# Design review: a nanobody against a PilZ domain-containing protein

Target, a PilZ domain-containing protein from unclassified Acidobacteriota, possibly a single domain of it: MKINSIVIVNLLAPKQRFFGRLQDISTAGVTVRGIDLDAFEDWIENIQGHEESGVQPTTIFFPLHRVEKIILDEGIGAIPSLSNTFLTKVGCSVEDYLE

Starting nanobody (VHH): QVQLVETGGGLVQPGGSLRLSCTASGFTDKRAFSNWVRQAPGKGLEWLSGIGHSGFTIYYADSVKGRFTISRDNAKNTLYLQMNSLQPDDTAVYFCAKIPRPSPPSIGNPGAMDYWGQGTQVTVSS

The site spans two stretches of helix and loop on the target, one around Asn46 to Gly49 and the other from Leu87 to Glu99. The binder's CDR2 lies along target Gly91 to Glu99, while CDR1 and CDR3 each reach both stretches. Numbering is sequential along each chain and follows no antibody scheme.

All structures and binding effects here are computed predictions, not measurements. Each mutant carries one binder mutation and is compared with the working design, the best sequence up to that point.

## 1. I107T

Binder Ile107, in CDR3, only grazes target Gly91 and Cys92. If I107T is made, binding is predicted to be poorer, so isoleucine stays. The mutant cannot be placed reliably on the target. A smaller, more polar side chain may cover this edge less well, although the light original contact explains little.

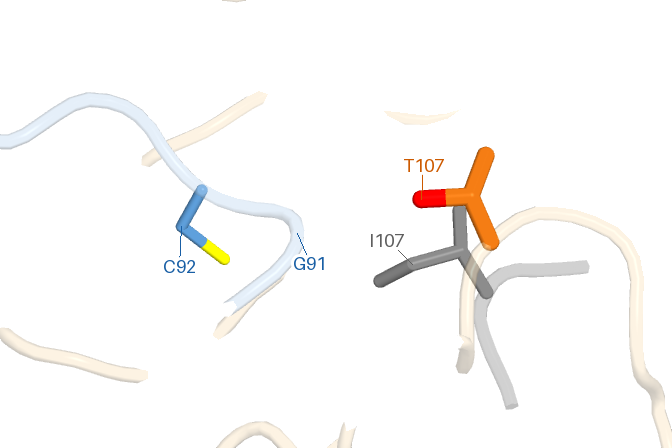
I107T beside target Gly91 and Cys92, with the old side chain gray, the new one orange and target residues blue. Throughout, dashed lines are the polar contacts of just the one model drawn; a bond that most other predictions lack is treated as absent in the text.

## 2. G52E

Binder Gly52, in CDR2, makes marginal contact with target Asp96. The predicted outcome of G52E is a loss of binding, and glycine is kept. No dependable bound arrangement emerges. Glutamate plausibly crowds the loop while bringing a negative charge close to the target's aspartate.

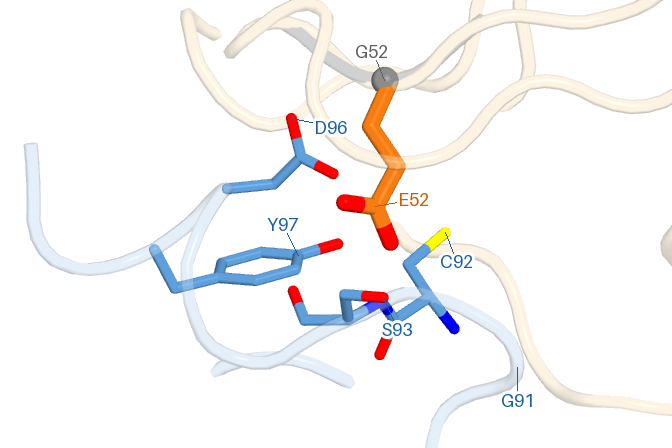
G52E laid onto the working design's pose, near target Cys92, Ser93, Asp96 and Tyr97.

## 3. H53P

Binder His53, in CDR2, brushes target Asp96 and Glu99. The computed effect of H53P is strongly favorable for binding, and this mutant becomes the working design. Pro53 rests against target Asp96 and Tyr97. Its compact ring probably fits this surface better, and its restricted backbone may steady the CDR2 turn.

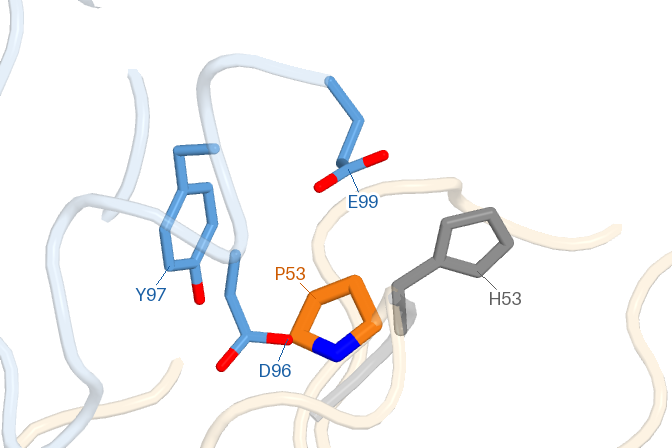
H53P with target Asp96, Tyr97 and Glu99.

## 4. S103R

Binder Ser103, in CDR3, forms a backbone-to-backbone hydrogen bond with target Val90. Placed in the working design, S103R seems highly unfavorable to predicted binding, and serine stays. The modelled complex is too uncertain to yield contacts. Arginine may be too bulky to let the two main chains pair.

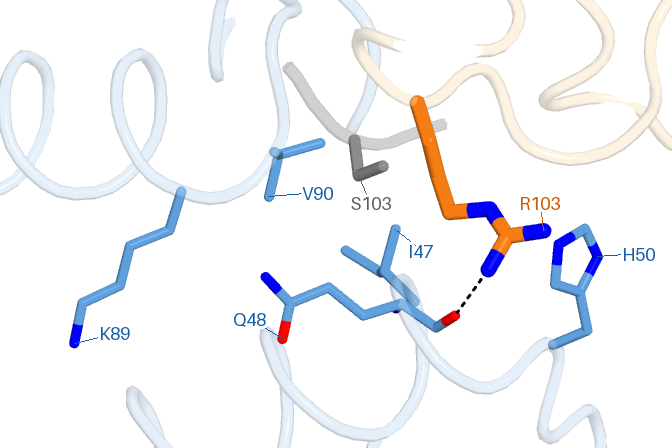
S103R with target Ile47, Gln48, His50, Lys89 and Val90.

## 5. T57H

Binder Thr57, in CDR2, sits against target Cys92 and hydrogen-bonds to Ser93 and Asp96, using both its hydroxyl and its backbone. With T57H, binding is expected to be much poorer, so threonine is retained. The mutant has no well-defined placement. A histidine ring is unlikely to reproduce the short-range bonds of a small hydroxyl in the same space.

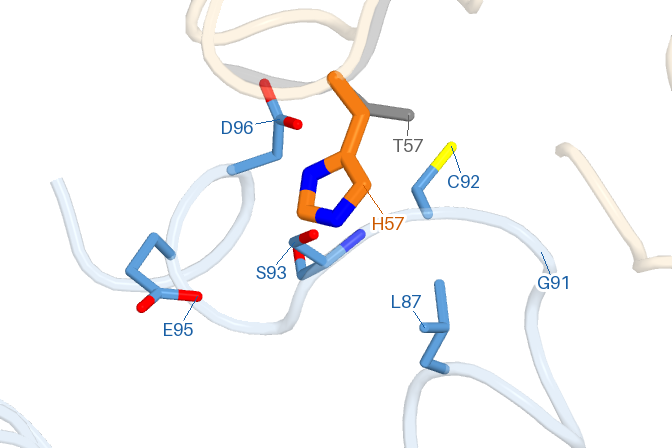
T57H laid onto the working design's pose, near target Cys92, Ser93 and Asp96.

## 6. Y59V

Binder Tyr59, in CDR2, hydrogen-bonds to the backbone of target Gly91. The modelled result of Y59V is a loss of binding, and the mutation is dropped. Val59 makes no lasting contact with the target, presumably because it has neither tyrosine's reach nor its hydroxyl.

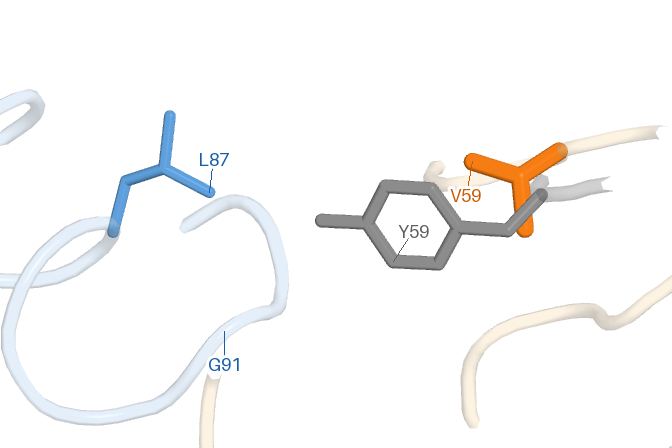
Y59V with target Leu87 and Gly91.

## 7. F56P

Binder Phe56, in CDR2, lies across target Ser93, Glu95 and Asp96, and its backbone hydrogen-bonds to that aspartate. For F56P, the predicted effect on binding is strongly unfavorable, so phenylalanine remains. No trustworthy complex results. Proline lacks both the aromatic ring and a backbone amide hydrogen, and either loss could contribute.

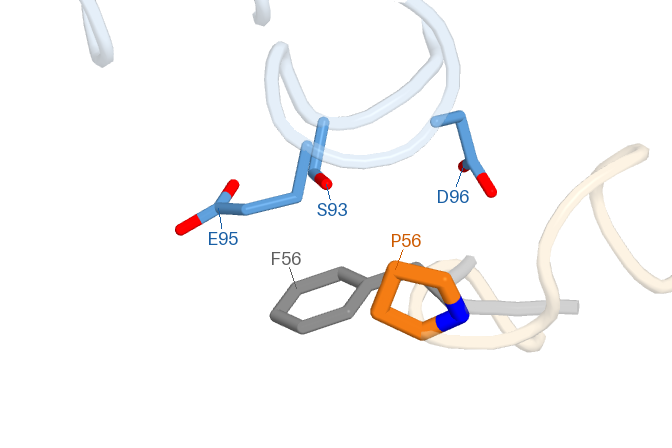
F56P with target Ser93, Glu95 and Asp96.

## 8. P104S

Binder Pro104, in CDR3, leans on target Lys89, Val90 and Gly91. In the working design, P104S appears favorable to computed binding, and it is carried forward.

The Ser104 hydroxyl bonds to the backbone of target Leu87, Thr88 and Gly91, while its main chain pairs with that of Lys89 and Val90. Binder Ser103 also gains contact with target Gln48. Helix ends often expose carbonyl groups, and serine probably suits this one by supplying hydrogen-bond donors that proline lacks.

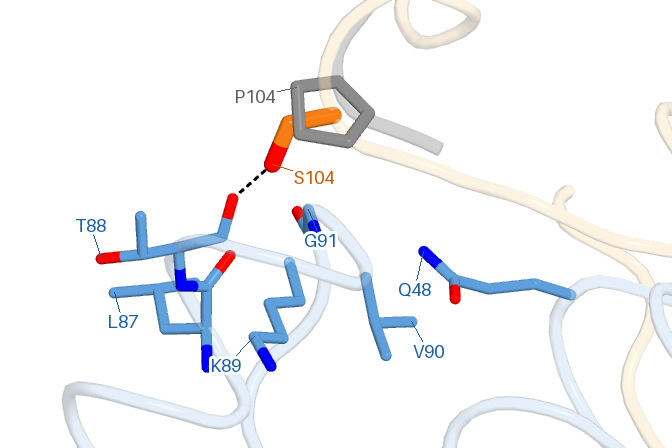
P104S with target Gln48 and Leu87 through Gly91.

## 9. R31Y

Binder Arg31, in CDR1, hydrogen-bonds to the side chain and backbone of target Asn46, lies against Ile47 and Tyr97, and bonds to Tyr97 through its own backbone. If R31Y is made, binding is predicted to be better, and tyrosine joins the working design.

Tyr31 keeps these contacts except the bond to the target's Asn46 backbone, so the contacts alone do not explain the gain. A rigid aromatic ring may suit target Ile47 and Tyr97 better than a flexible, charged chain.

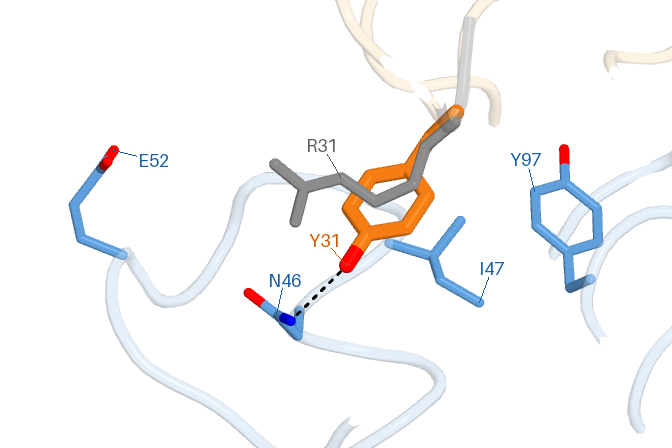
R31Y with target Asn46, Ile47, Glu52 and Tyr97.

## 10. F56G

The ring of binder Phe56 covers target Ser93, Glu95 and Asp96. The predicted outcome of F56G is a large loss of binding, and the working design is unchanged. Gly56 preserves the backbone hydrogen bond to target Asp96 but none of the packing. That bond alone is apparently insufficient, and glycine may also loosen the loop.

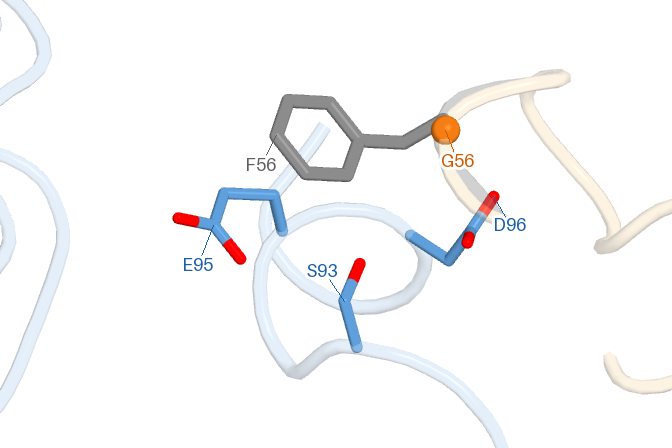
F56G with target Ser93, Glu95 and Asp96.

## 11. Y31V

Binder Tyr31 bonds to target Asn46 and nestles against Ile47 and Tyr97. The computed effect of Y31V is unfavorable for binding, so tyrosine stays.

Val31 retains the packing and the backbone bond to target Tyr97, but not the bond to Asn46. Binder Arg101 also loses its contacts with target Asn46 and Ile47, although binder Ser54 gains packing against target Asp96. Tyrosine may therefore both reach the target and help position CDR3.

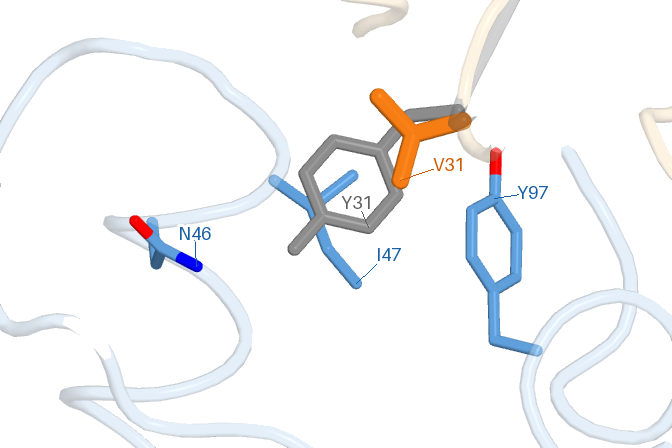
Y31V with target Asn46, Ile47 and Tyr97.

## 12. S103D

Binder Ser103 now touches target Gln48 as well as pairing with the Val90 backbone. S103D seems inconsequential for predicted binding, and the working design keeps serine. Asp103 holds the backbone bond but gives up the contact with target Gln48. Taken with S103R, this suggests that main-chain pairing matters most here and that a short side chain leaves room for it.

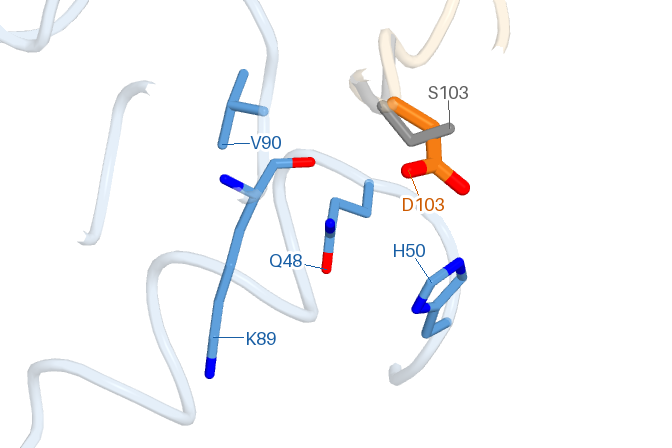
S103D with target Gln48, His50, Lys89 and Val90.

## 13. P102Q

Binder Pro102, in CDR3, has only faint contact with target Ile47, Gln48, Val90 and Tyr97. With P102Q, binding is expected to be much poorer, so proline is kept.

Gln102 bonds to the backbone of target Val90 and presses against Val90 and Cys92. Binder Ser54 and Ser104 also add contacts with target Asp96 and Leu87, respectively. However, hydrogen bonds disappear between binder Tyr31 and target Tyr97, binder Arg101 and target Asn46, and binder Ser103 and target Val90. Proline probably maintains a loop shape worth more than the added contacts.

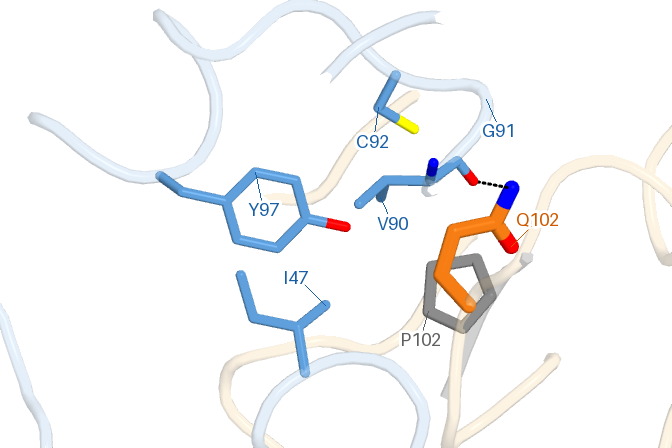
P102Q with target Ile47, Val90, Cys92 and Tyr97.

## 14. R101M

Binder Arg101, in CDR3, bonds to the backbone of target Asn46 and runs along Ile47, Gln48 and Gly49. The modelled result of R101M is a large loss of binding, and arginine remains.

Met101 touches only target Gln48 and Gly49, and binder Ser103 loses its contact with that glutamine. Methionine can mimic arginine's aliphatic stem, but the missing hydrogen-bonding tip is the likely cost.

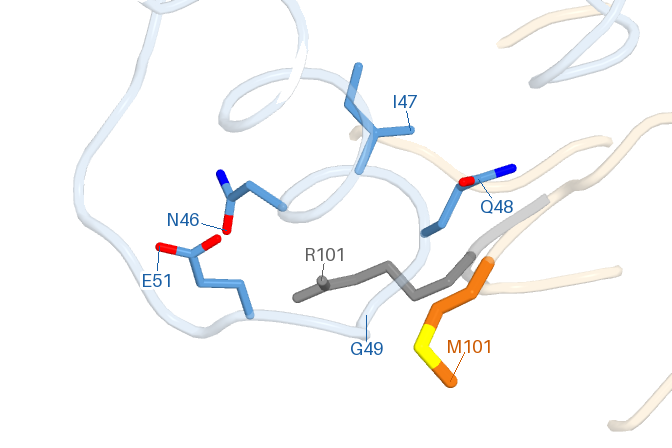
R101M with target Asn46 through Gly49, and Glu51.

## 15. Y59T

The hydroxyl of binder Tyr59 reaches the backbone of target Gly91. For Y59T, the predicted effect on binding is unfavorable, and tyrosine is retained. Like valine, Thr59 finds no consistent contact with the target. Since threonine also carries a hydroxyl, reach appears to be what both replacements lack.

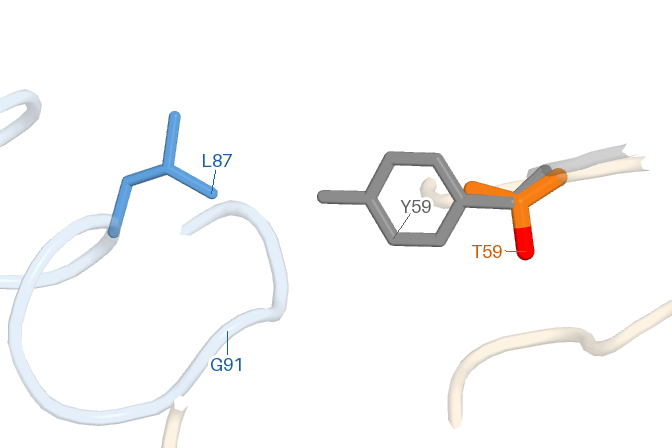
Y59T with target Leu87 and Gly91.

## 16. F56L

Binder Phe56 spans target Ser93, Glu95 and Asp96. Placed in the working design, F56L appears highly unfavorable to computed binding and is not adopted.

Leu56 keeps its contacts with target Glu95 and Asp96, including the backbone bond, but misses Ser93. Binder Ser54 trades a hydrogen bond to the target's Asp96 side chain for one to its backbone, with added packing. Hydrophobicity alone seems inadequate, and the proline, glycine and leucine results together point to a need for the broad, flat ring.

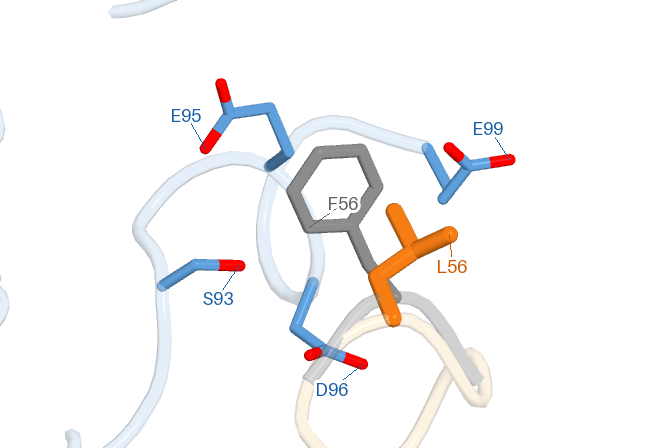
F56L with target Ser93, Glu95, Asp96 and Glu99.

## 17. Y31N

Binder Tyr31 engages target Asn46, Ile47 and Tyr97. If Y31N is made, binding is predicted to be poorer, so tyrosine stays.

Asn31 retains only the packing and backbone bond with target Tyr97. As with valine, binder Arg101 lets go of target Asn46 and Ile47, while binder Ser54 settles against target Asp96. A short polar group evidently cannot replace tyrosine's length and aromatic surface.

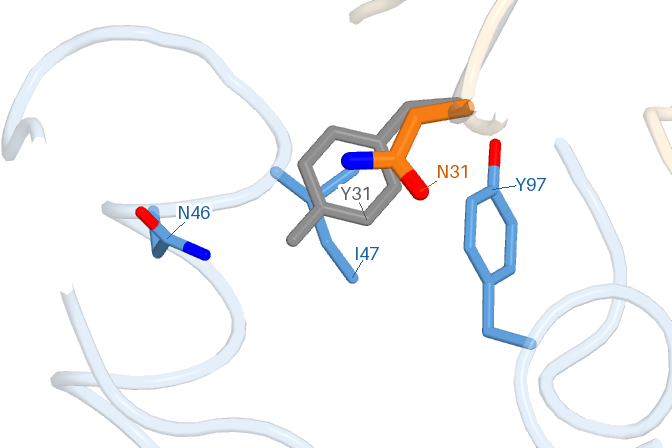
Y31N with target Asn46, Ile47 and Tyr97.

## 18. G55Y

Binder Gly55, in CDR2, bonds through its backbone to target Asp96. The predicted outcome of G55Y is a large loss of binding, and glycine is kept. The mutant's position on the target is uncertain. The turn may require backbone angles that favor glycine, or it may lack room for a ring.

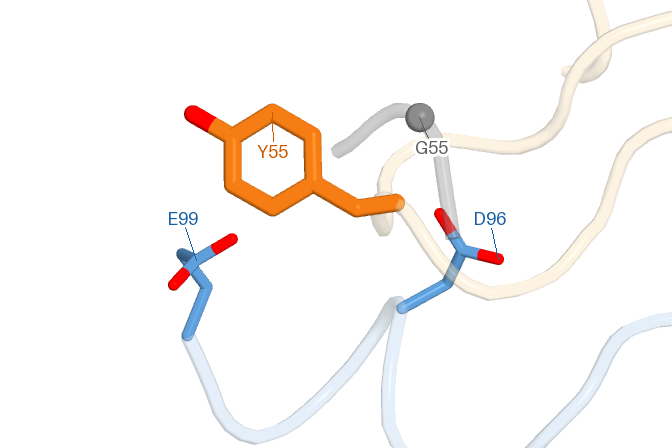
G55Y laid onto the working design's pose, near target Asp96 and Glu99.

## The resulting design and what the target favors

The best design in the series combines H53P, P104S and R31Y. Its predicted binding is far better than that of the start, and its interface is modelled with confidence.

Final sequence: QVQLVETGGGLVQPGGSLRLSCTASGFTDKYAFSNWVRQAPGKGLEWLSGIGPSGFTIYYADSVKGRFTISRDNAKNTLYLQMNSLQPDDTAVYFCAKIPRPSSPSIGNPGAMDYWGQGTQVTVSS

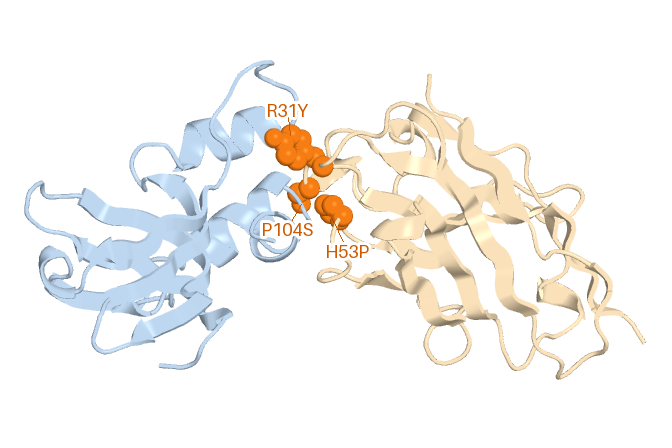
The whole final complex, with the target pale blue, the binder pale orange and the side chains changed by R31Y, H53P and P104S as orange spheres.

The predictions favor a compact CDR2 turn in which the backbone of binder Ser54 through Thr57 hydrogen-bonds to target Asp96. In this loop they prefer glycine at 52 and 55, proline at 53, an aromatic ring at 56 and threonine's small hydroxyl at 57. Binder Tyr59 supplies the length to reach target Gly91.

At the target helix end around Thr88 to Val90, they favor main-chain pairing with CDR3. That means a short side chain at binder position 103, a small hydrogen-bond donor such as serine at 104, and proline at 102, probably to hold the loop's shape. Near target Asn46 and Ile47, they favor long side chains that both pack and hydrogen-bond, as binder Tyr31 and Arg101 do.

The changes to avoid in the binder, on these predictions, are added bulk at 52, 55, 57 or 102, arginine at 103, short side chains at 31 or 59, and a small polar replacement for Ile107. Removing the Phe56 ring or the Arg101 tip is expected to be especially costly.